# Substitutions in a minibinder against a Wzt C-terminal domain-containing protein

The target is a Wzt C-terminal domain-containing protein from unclassified Candidatus Omnitrophota.

Target sequence: MNQPVPKANAMLVCDYVITEHGTKKKSLIGIFENIGTESFPFIHSALSVYIKLTDAMGSFKFRLELIHLSTQKLAGQGEIPSLVTLPSPLLSHELVFNLRGLRFSDPGDYEFRIYANDRIFGQKKFVVGLIRPENR

Starting binder sequence: MRSDAPLKTITATVDGYDPDLEQHSVDFTFTYRDGSTRVEEVGALDVDHGFRAFVRVVRIMAARAARRGESIDVDLAAARRALEAGAR

The predicted pose of the binder on its target:
Amino acid sequence: MNQPVPKANAMLVCDYVITEHGTKKKSLIGIFENIGTESFPFIHSALSVYIKLTDAMGSFKFRLELIHLSTQKLAGQGEIPSLVTLPSPLLSHELVFNLRGLRFSDPGDYEFRIYANDRIFGQKKFVVGLIRPENR
Amino acid sequence: MRSDAPLKTITATVDGYDPDLEQHSVDFTFTYRDGSTRVEEVGALDVDHGFRAFVRVVRIMAARAARRGESIDVDLAAARRALEAGAR
């Protein structure tokens, strides 16, 4: 029988996640909900996805997918390489995915989906669209 | 707990490479004018990614210092060289 799915308390897309030594406090730099580009296809050089979760106990394989919603194409993915063991459902845990070289072939709505043991427990939509210099 | 002295400089070093995450651990060291330090880290996908993160942090901290009538001394070229050397 599969373990209960974690609860995603936060899911954010940003430019960088920086962690202070000792305290382990995280700074999320450049949070965004859309990307503008002058043309398609384009490659977004890097971004980070931050997730805070609770309600989890046991060992989990975490992976992240990026889906273009109108075409259902997989536009990117990431995973935490090792199983993550969470000792208590009352404690929170943070995941950080650093993704590089994301190729966006189409404009429109995209969705990051976070999975624990192949079961989805969170999603975050963002929009990729055309811009012109005067429309910044 | 926190230094009250103005920030003097920020430097970057590569602490190591995590083959499972395929990332370099890059430390940004903040040095204050009283000699105290603190360290923050970022997972750098490559030298360019790490350097862009460093420049972003430097610009934020320089703007914060300027609003207080202060300045920081950061050698961006040295930081890039340190990242290049550590990522080899």
């Amino acid at each position: 029988m599969n373990q209960p799915v974690p609860k995603a308390n936060a899911m954010l897309v940003c430019d960088y996640v920086i962690t202070e030594h000792g305290t382990k406090k995280k700074s999320l730099i450049g949070i965004f909900e859309n990307i503008g580009t002058e043309s398609f296809p384009f490659i977004h050089s890097a971004l980070s996805v931050y997730i805070k979760l609770t309600d989890a106990m046991g060992s989990f394989k975490f992976r992240l997918e990026l889906i273009h919603l109108s075409t259902q194409k997989l536009a990117g993915q990431g995973e935490i390489p090792s199983l993550v063991t969470l000792p208590s459902p009352l404690l929170s845990h943070e995941l950080v995915f650093n993704l590089r070289g994301l190729r966006f072939s189409d404009p429109g709505d995209y969705e990051f989906r976070i999975y624990a043991n192949d079961r989805i427990f969170g999603q975050k939509k963002f929009v990729v669209g055309l811009i012109r210099p005067e429309n910044r | 707990m926190r230094s009250d002295a103005p920030l003097k400089t920020i430097t970057a070093t590569v602490d190591g490479y995590d083959p499972d995450l395929e990332q370099h651990s890059v430390d940004f060291t903040f040095t204050y004018r009283d000699g105290s330090t603190r360290v923050e880290e970022v997972g750098a996908l490559d030298v360019d990614h790490g350097f862009r993160a460093f420049v972003r942090v430097v610009r934020i901290m320089a703007a914060r210092a300027a609003r207080r009538g202060e300045s920081i001394d950061v050698d961006l070229a040295a930081a890039r060289r340190a990242l290049e050397a550590g990522a080899r």

All structures and effects on binding described here come from computational prediction, not from laboratory measurement.

Round 1. The L45F variant is predicted to engage the target far more strongly than the starting design, the initial reference. In a binder loop, Leu45 lies against target Asn98 and Arg100, with a backbone hydrogen bond to the latter. Phe45 loses that bond but extends the packing to target Ala46 and Leu99, suggesting that the ring fills this patch better. Elsewhere, binder Arg2 gains a salt bridge to target Glu20, and binder Arg56 comes against target Tyr16 as binder His49 leaves it. L45F becomes the reference.

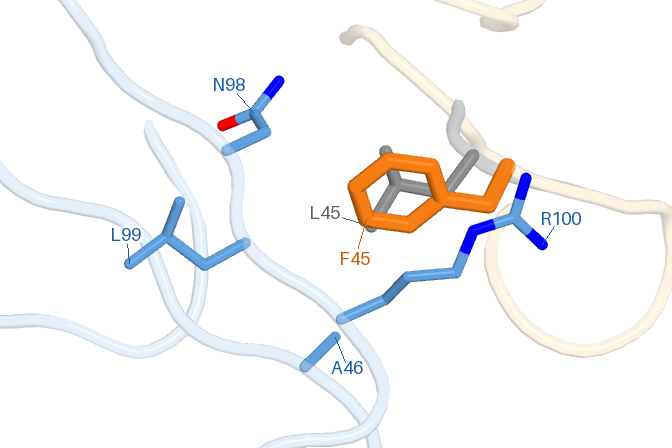
L45F beside target Ala46, Asn98, Leu99 and Arg100, with the old side chain gray, the new one orange and target residues blue. Only one of the repeated predictions is pictured each time, with dashes for its possible hydrogen bonds; some don't hold up in repeat predictions, and the text doesn't count them.

Round 2. For R56E, binding is expected to be on par with the reference. Arg56, in the binder's first helix, forms a salt bridge with target Asp15 and rests against Tyr16 and Ile29. Glu56 loses the bridge and only grazes the other two, so this charge pair appears dispensable. The reference keeps Arg56.

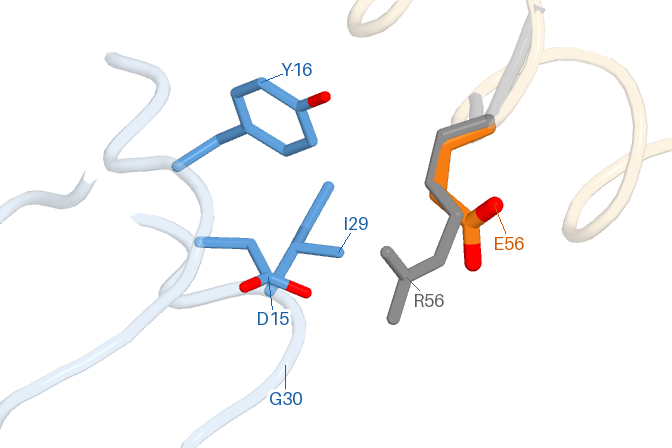
R56E with target Asp15, Tyr16, Ile29 and Gly30.

Round 3. There is reason to expect that F28A makes binding much weaker. Phe28, in the binder's second strand, has only marginal contact with target Ile18, yet the alanine variant cannot be placed reliably on the target. The contacts do not explain so large a loss; the ring may support the binder's own fold.

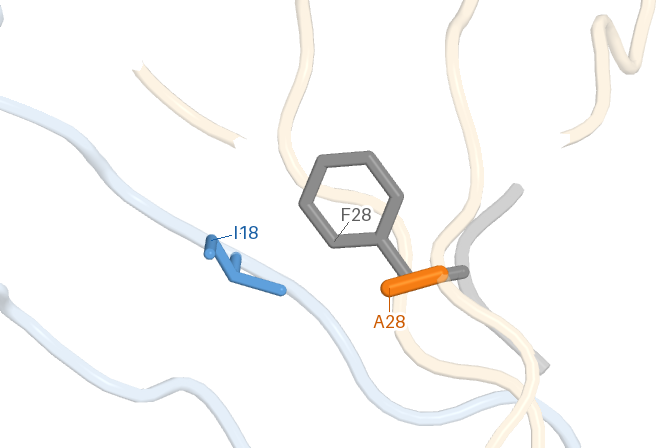
F28A overlaid on the reference pose, with target Ile18.

Round 4. The F45H variant is modelled as binding far less strongly than the reference. It yields no dependable complex to compare with the packing of binder Phe45 against target Ala46, Asn98, Leu99 and Arg100. Histidine keeps a flat ring but is smaller and more polar, which probably suits this patch poorly.

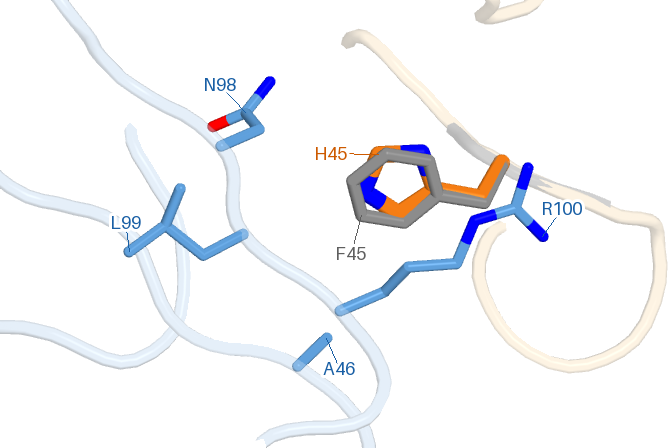
F45H overlaid on the reference pose, with target Ala46, Asn98, Leu99 and Arg100.

Round 5. For F45S, predicted binding is much weaker than that of the reference, and the binder's placement is uncertain. A short, polar serine presumably cannot cover the target surface that Phe45 spans between Ala46 and Arg100.

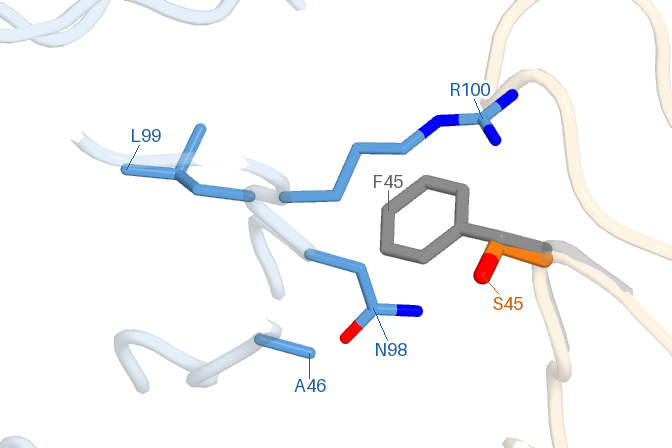
F45S superimposed on the reference pose, with target Ala46, Asn98, Leu99 and Arg100.

Round 6. F45Y is expected to weaken binding greatly. Tyrosine adds only a hydroxyl to the binder's ring, yet no reliable bound arrangement emerges. The site around target Ala46 and Leu99 may accommodate neither the added length nor the polarity. The reference remains L45F.

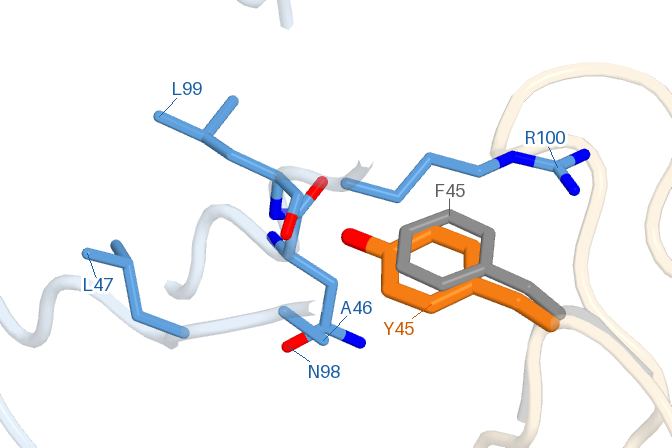
F45Y overlaid on the reference pose, with target Ala46, Leu47, Asn98, Leu99 and Arg100.

Round 7. The E40N variant is predicted to engage the target more strongly than the reference. Glu40, in the binder's third strand, lies against target Ile18 and Glu20. Asn40 keeps both contacts, adds Thr19 and hydrogen-bonds to the Glu20 backbone, while binder Arg2 loses its salt bridge to that residue. A neutral amide plausibly relieves repulsion between the glutamates and fits closer to the target strand. L45F+E40N becomes the reference.

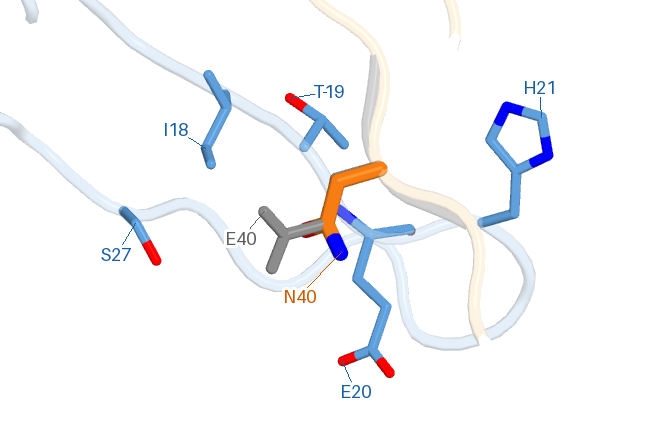
E40N with target Ile18, Thr19, Glu20 and His21.

Round 8. For F45Y, now made alongside Asn40, binding is expected to be far weaker than that of the reference. This time a complex is modelled: Tyr45 retains the packing of Phe45 against target Asn98, Leu99 and Arg100 and adds hydrogen bonds to the backbone of the first two. These bonds may fail to repay the cost of stripping water from the hydroxyl and making room for it.

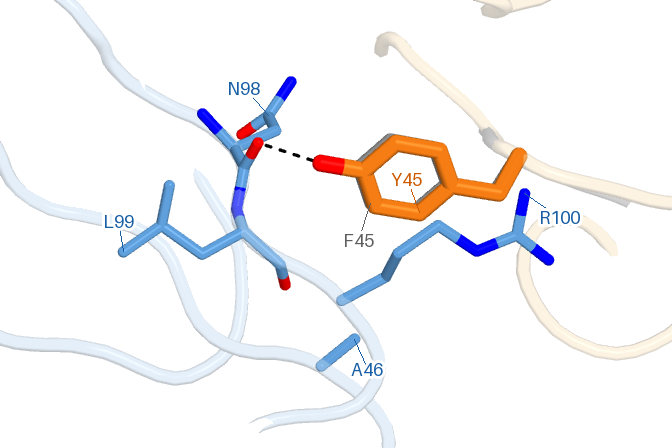
F45Y with target Ala46, Asn98, Leu99 and Arg100.

Round 9. There is reason to expect that R52W makes binding much weaker. Arg52, in the binder's first helix, hydrogen-bonds to target Ser45, whereas Trp52 merely brushes Tyr16. Binder Ala53 gains a backbone hydrogen bond to target Tyr16 and binder Ile60 meets target Ile29, but these do not compensate. A flexible polar side chain seems better suited here than a rigid indole.

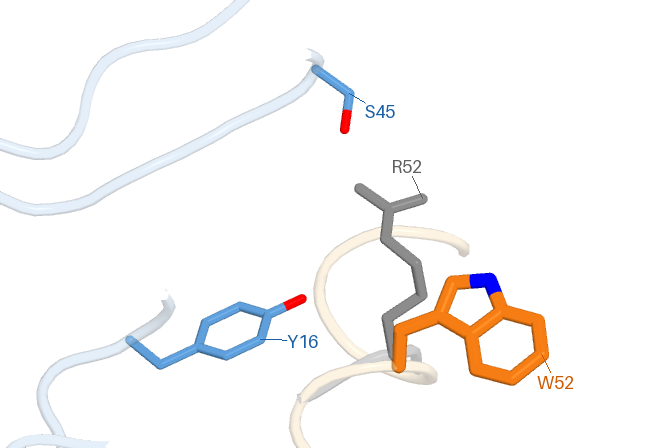
R52W with target Tyr16 and Ser45.

Round 10. The A53Q variant is computed to bind far less strongly than the reference. Ala53, in the same binder helix, sits against target Tyr16, and the glutamine variant has no trustworthy placement. The helix probably approaches too closely to admit a long polar side chain.

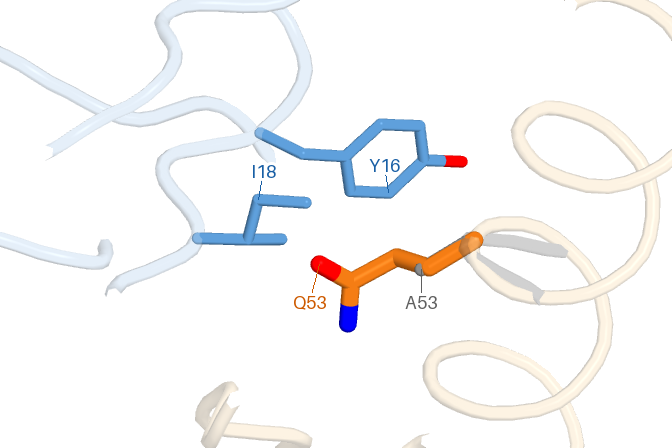
A53Q superimposed on the reference pose, with target Tyr16 and Ile18.

Round 11. For F45Q, expected binding falls far below that of the reference, and the complex is poorly defined. A flexible amide is probably a poor replacement for the broad nonpolar face that binder Phe45 presents to target Asn98, Leu99 and Arg100.

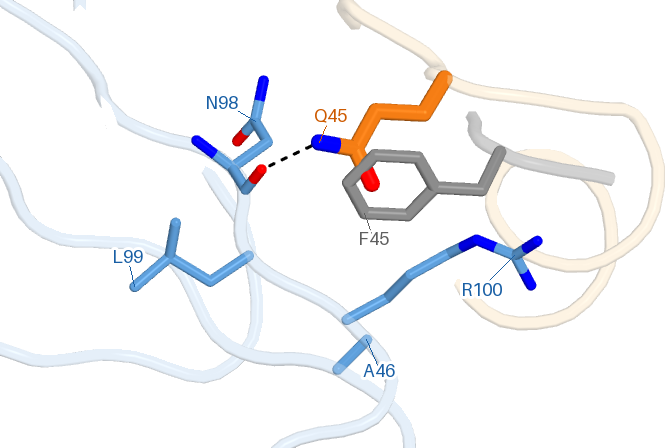
F45Q with target Ala46, Asn98, Leu99 and Arg100.

Round 12. G43Q is predicted to leave binding about the same. In the binder's third strand, glycine and glutamine alike only skim target Asn98. Binder Gln23 loses its packing against that residue, and binder Asn40 loses its contact with target Thr19 and its bond to the Glu20 backbone. That bond may therefore be only part of the benefit of E40N. Gly43 stays in the reference.

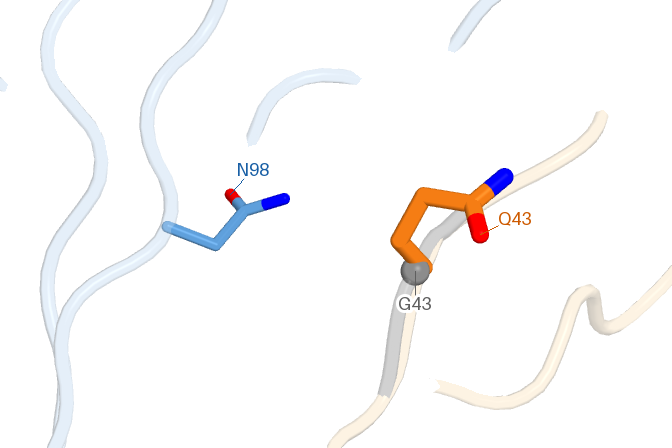
G43Q with target Asn98.

Round 13. The F45W variant is modelled as engaging the target far less strongly than the reference. Trp45 keeps the contacts of Phe45 with target Asn98, Leu99 and Arg100 and also reaches Ala46, which binder His49 no longer touches. The larger ring may crowd the site and displace its neighbor.

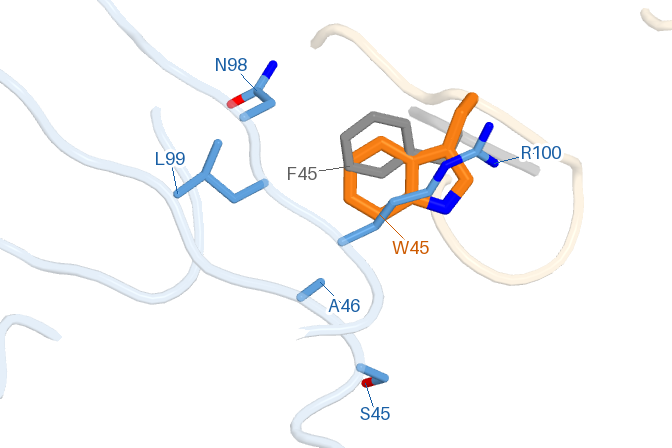
F45W with target Ser45, Ala46, Asn98, Leu99 and Arg100.

Round 14. For V42L, binding is expected to be stronger than that of the reference. Val42, in the binder's third strand, rests on target Ile18. Leu42 reaches both Ile18 and Tyr16, and binder His49 regains contact with that tyrosine. The slightly longer aliphatic side chain appears to fill hydrophobic space that valine leaves open. L45F+E40N+V42L becomes the reference.

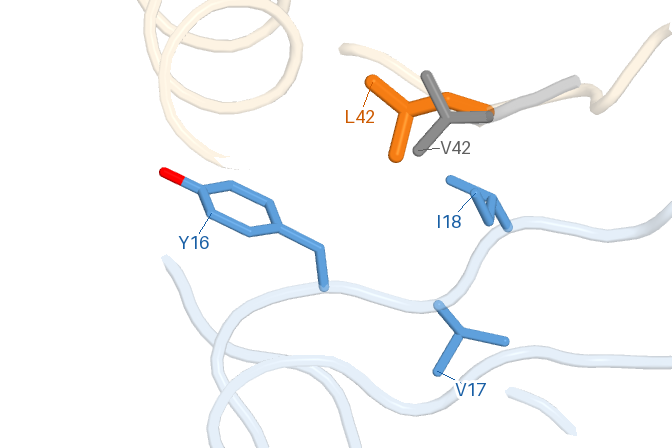
V42L with target Tyr16, Val17 and Ile18.

Round 15. There is reason to expect that L42Y makes binding much weaker. Where Leu42 fits against target Tyr16 and Ile18, tyrosine gives no credible bound model. Its rigid ring and hydroxyl probably exceed what this space accepts in size or polarity.

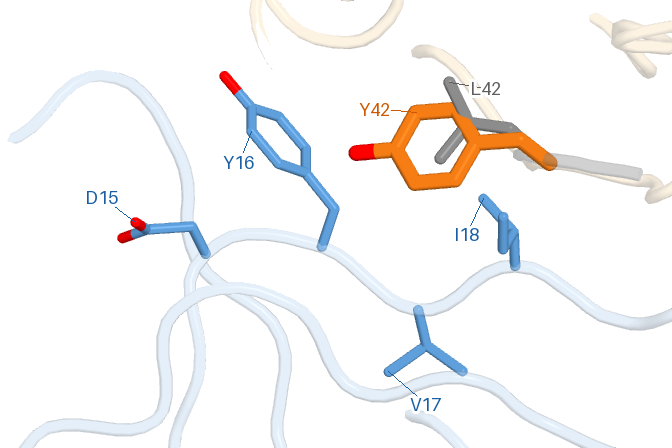
L42Y overlaid on the reference pose, with target Asp15, Tyr16, Val17 and Ile18.

Round 16. The F28R variant is predicted to bind far less strongly than the reference. As with alanine, its position on the target is unresolved, although binder Phe28 hardly meets target Ile18. Similar results for a small residue and a long charged one are consistent with a role for the ring in the binder's hydrophobic core.

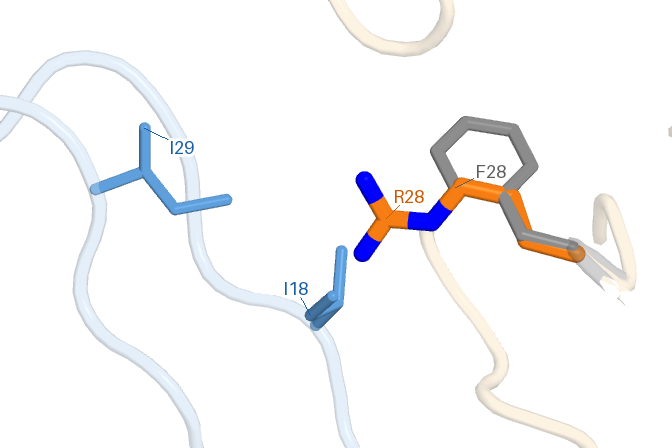
F28R superimposed on the reference pose, with target Ile18 and Ile29.

Round 17. For V39T, expected binding is on par with the reference. In the binder's third strand, both residues lie against target His21 and form a backbone-to-backbone hydrogen bond with it. Threonine has nearly the shape of valine, which likely preserves the strand pairing. The substitution is not carried forward.

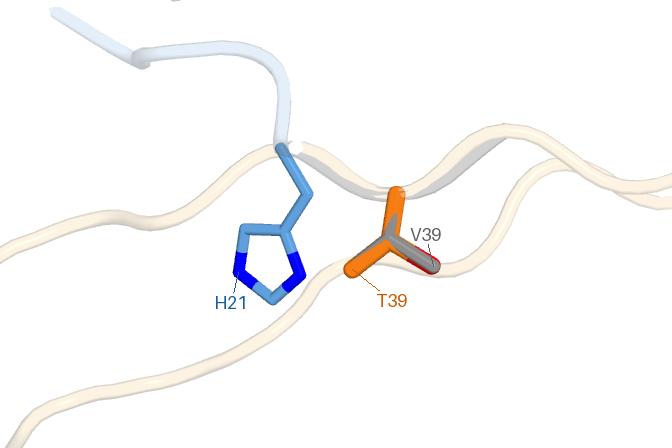
V39T with target His21.

Round 18. L21V is expected to make binding neither stronger nor weaker. Either side chain in this binder loop contacts target Pro81, so the smaller one seems sufficient. Binder Leu42 loses its contact with target Tyr16 at no evident cost, which cautions against attributing the effect of V42L to that contact alone. The reference keeps Leu21.

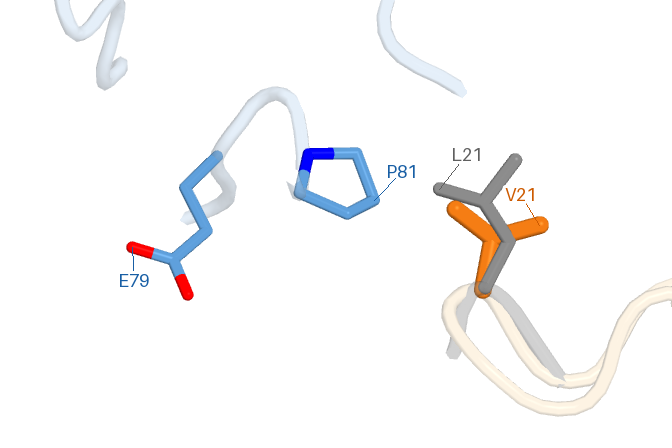
L21V with target Glu79 and Pro81.

The best design of the series is L45F+E40N+V42L. It is predicted to bind far more strongly than the starting design, and its interface is modelled with confidence.

Final binder sequence: MRSDAPLKTITATVDGYDPDLEQHSVDFTFTYRDGSTRVNELGAFDVDHGFRAFVRVVRIMAARAARRGESIDVDLAAARRALEAGAR

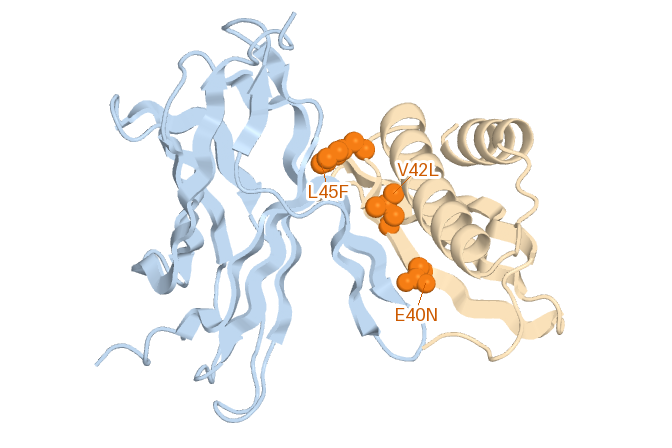
The final complex, with the target pale blue, the binder pale orange and the side chains of L45F+E40N+V42L as orange spheres.

The predictions favor a binder whose third strand pairs with the target backbone, Val39 with target His21 and Glu41 with target Thr19, next to closely fitted hydrophobic side chains. At binder position 45 they favor phenylalanine against target Ala46, Asn98, Leu99 and Arg100; leucine, the polar residues tried, tyrosine and tryptophan all fare much worse. At position 42 they favor leucine over valine against target Tyr16 and Ile18, and at position 40 neutral asparagine over glutamate beside target Glu20.

They also favor keeping the binder's small Ala53 against target Tyr16, its polar Arg52 near target Ser45, and Phe28 as a probable support for the fold. Binder positions 21, 39, 43 and 56 each tolerate the one substitution tried, without predicted gain. The changes to avoid, by these models, are bulkier residues at Leu42, Phe45, Arg52 or Ala53 and loss of the ring at Phe28 or Phe45. Added hydrogen bonds or contacts at position 45 do not appear to make up for a side chain of unsuitable size or polarity.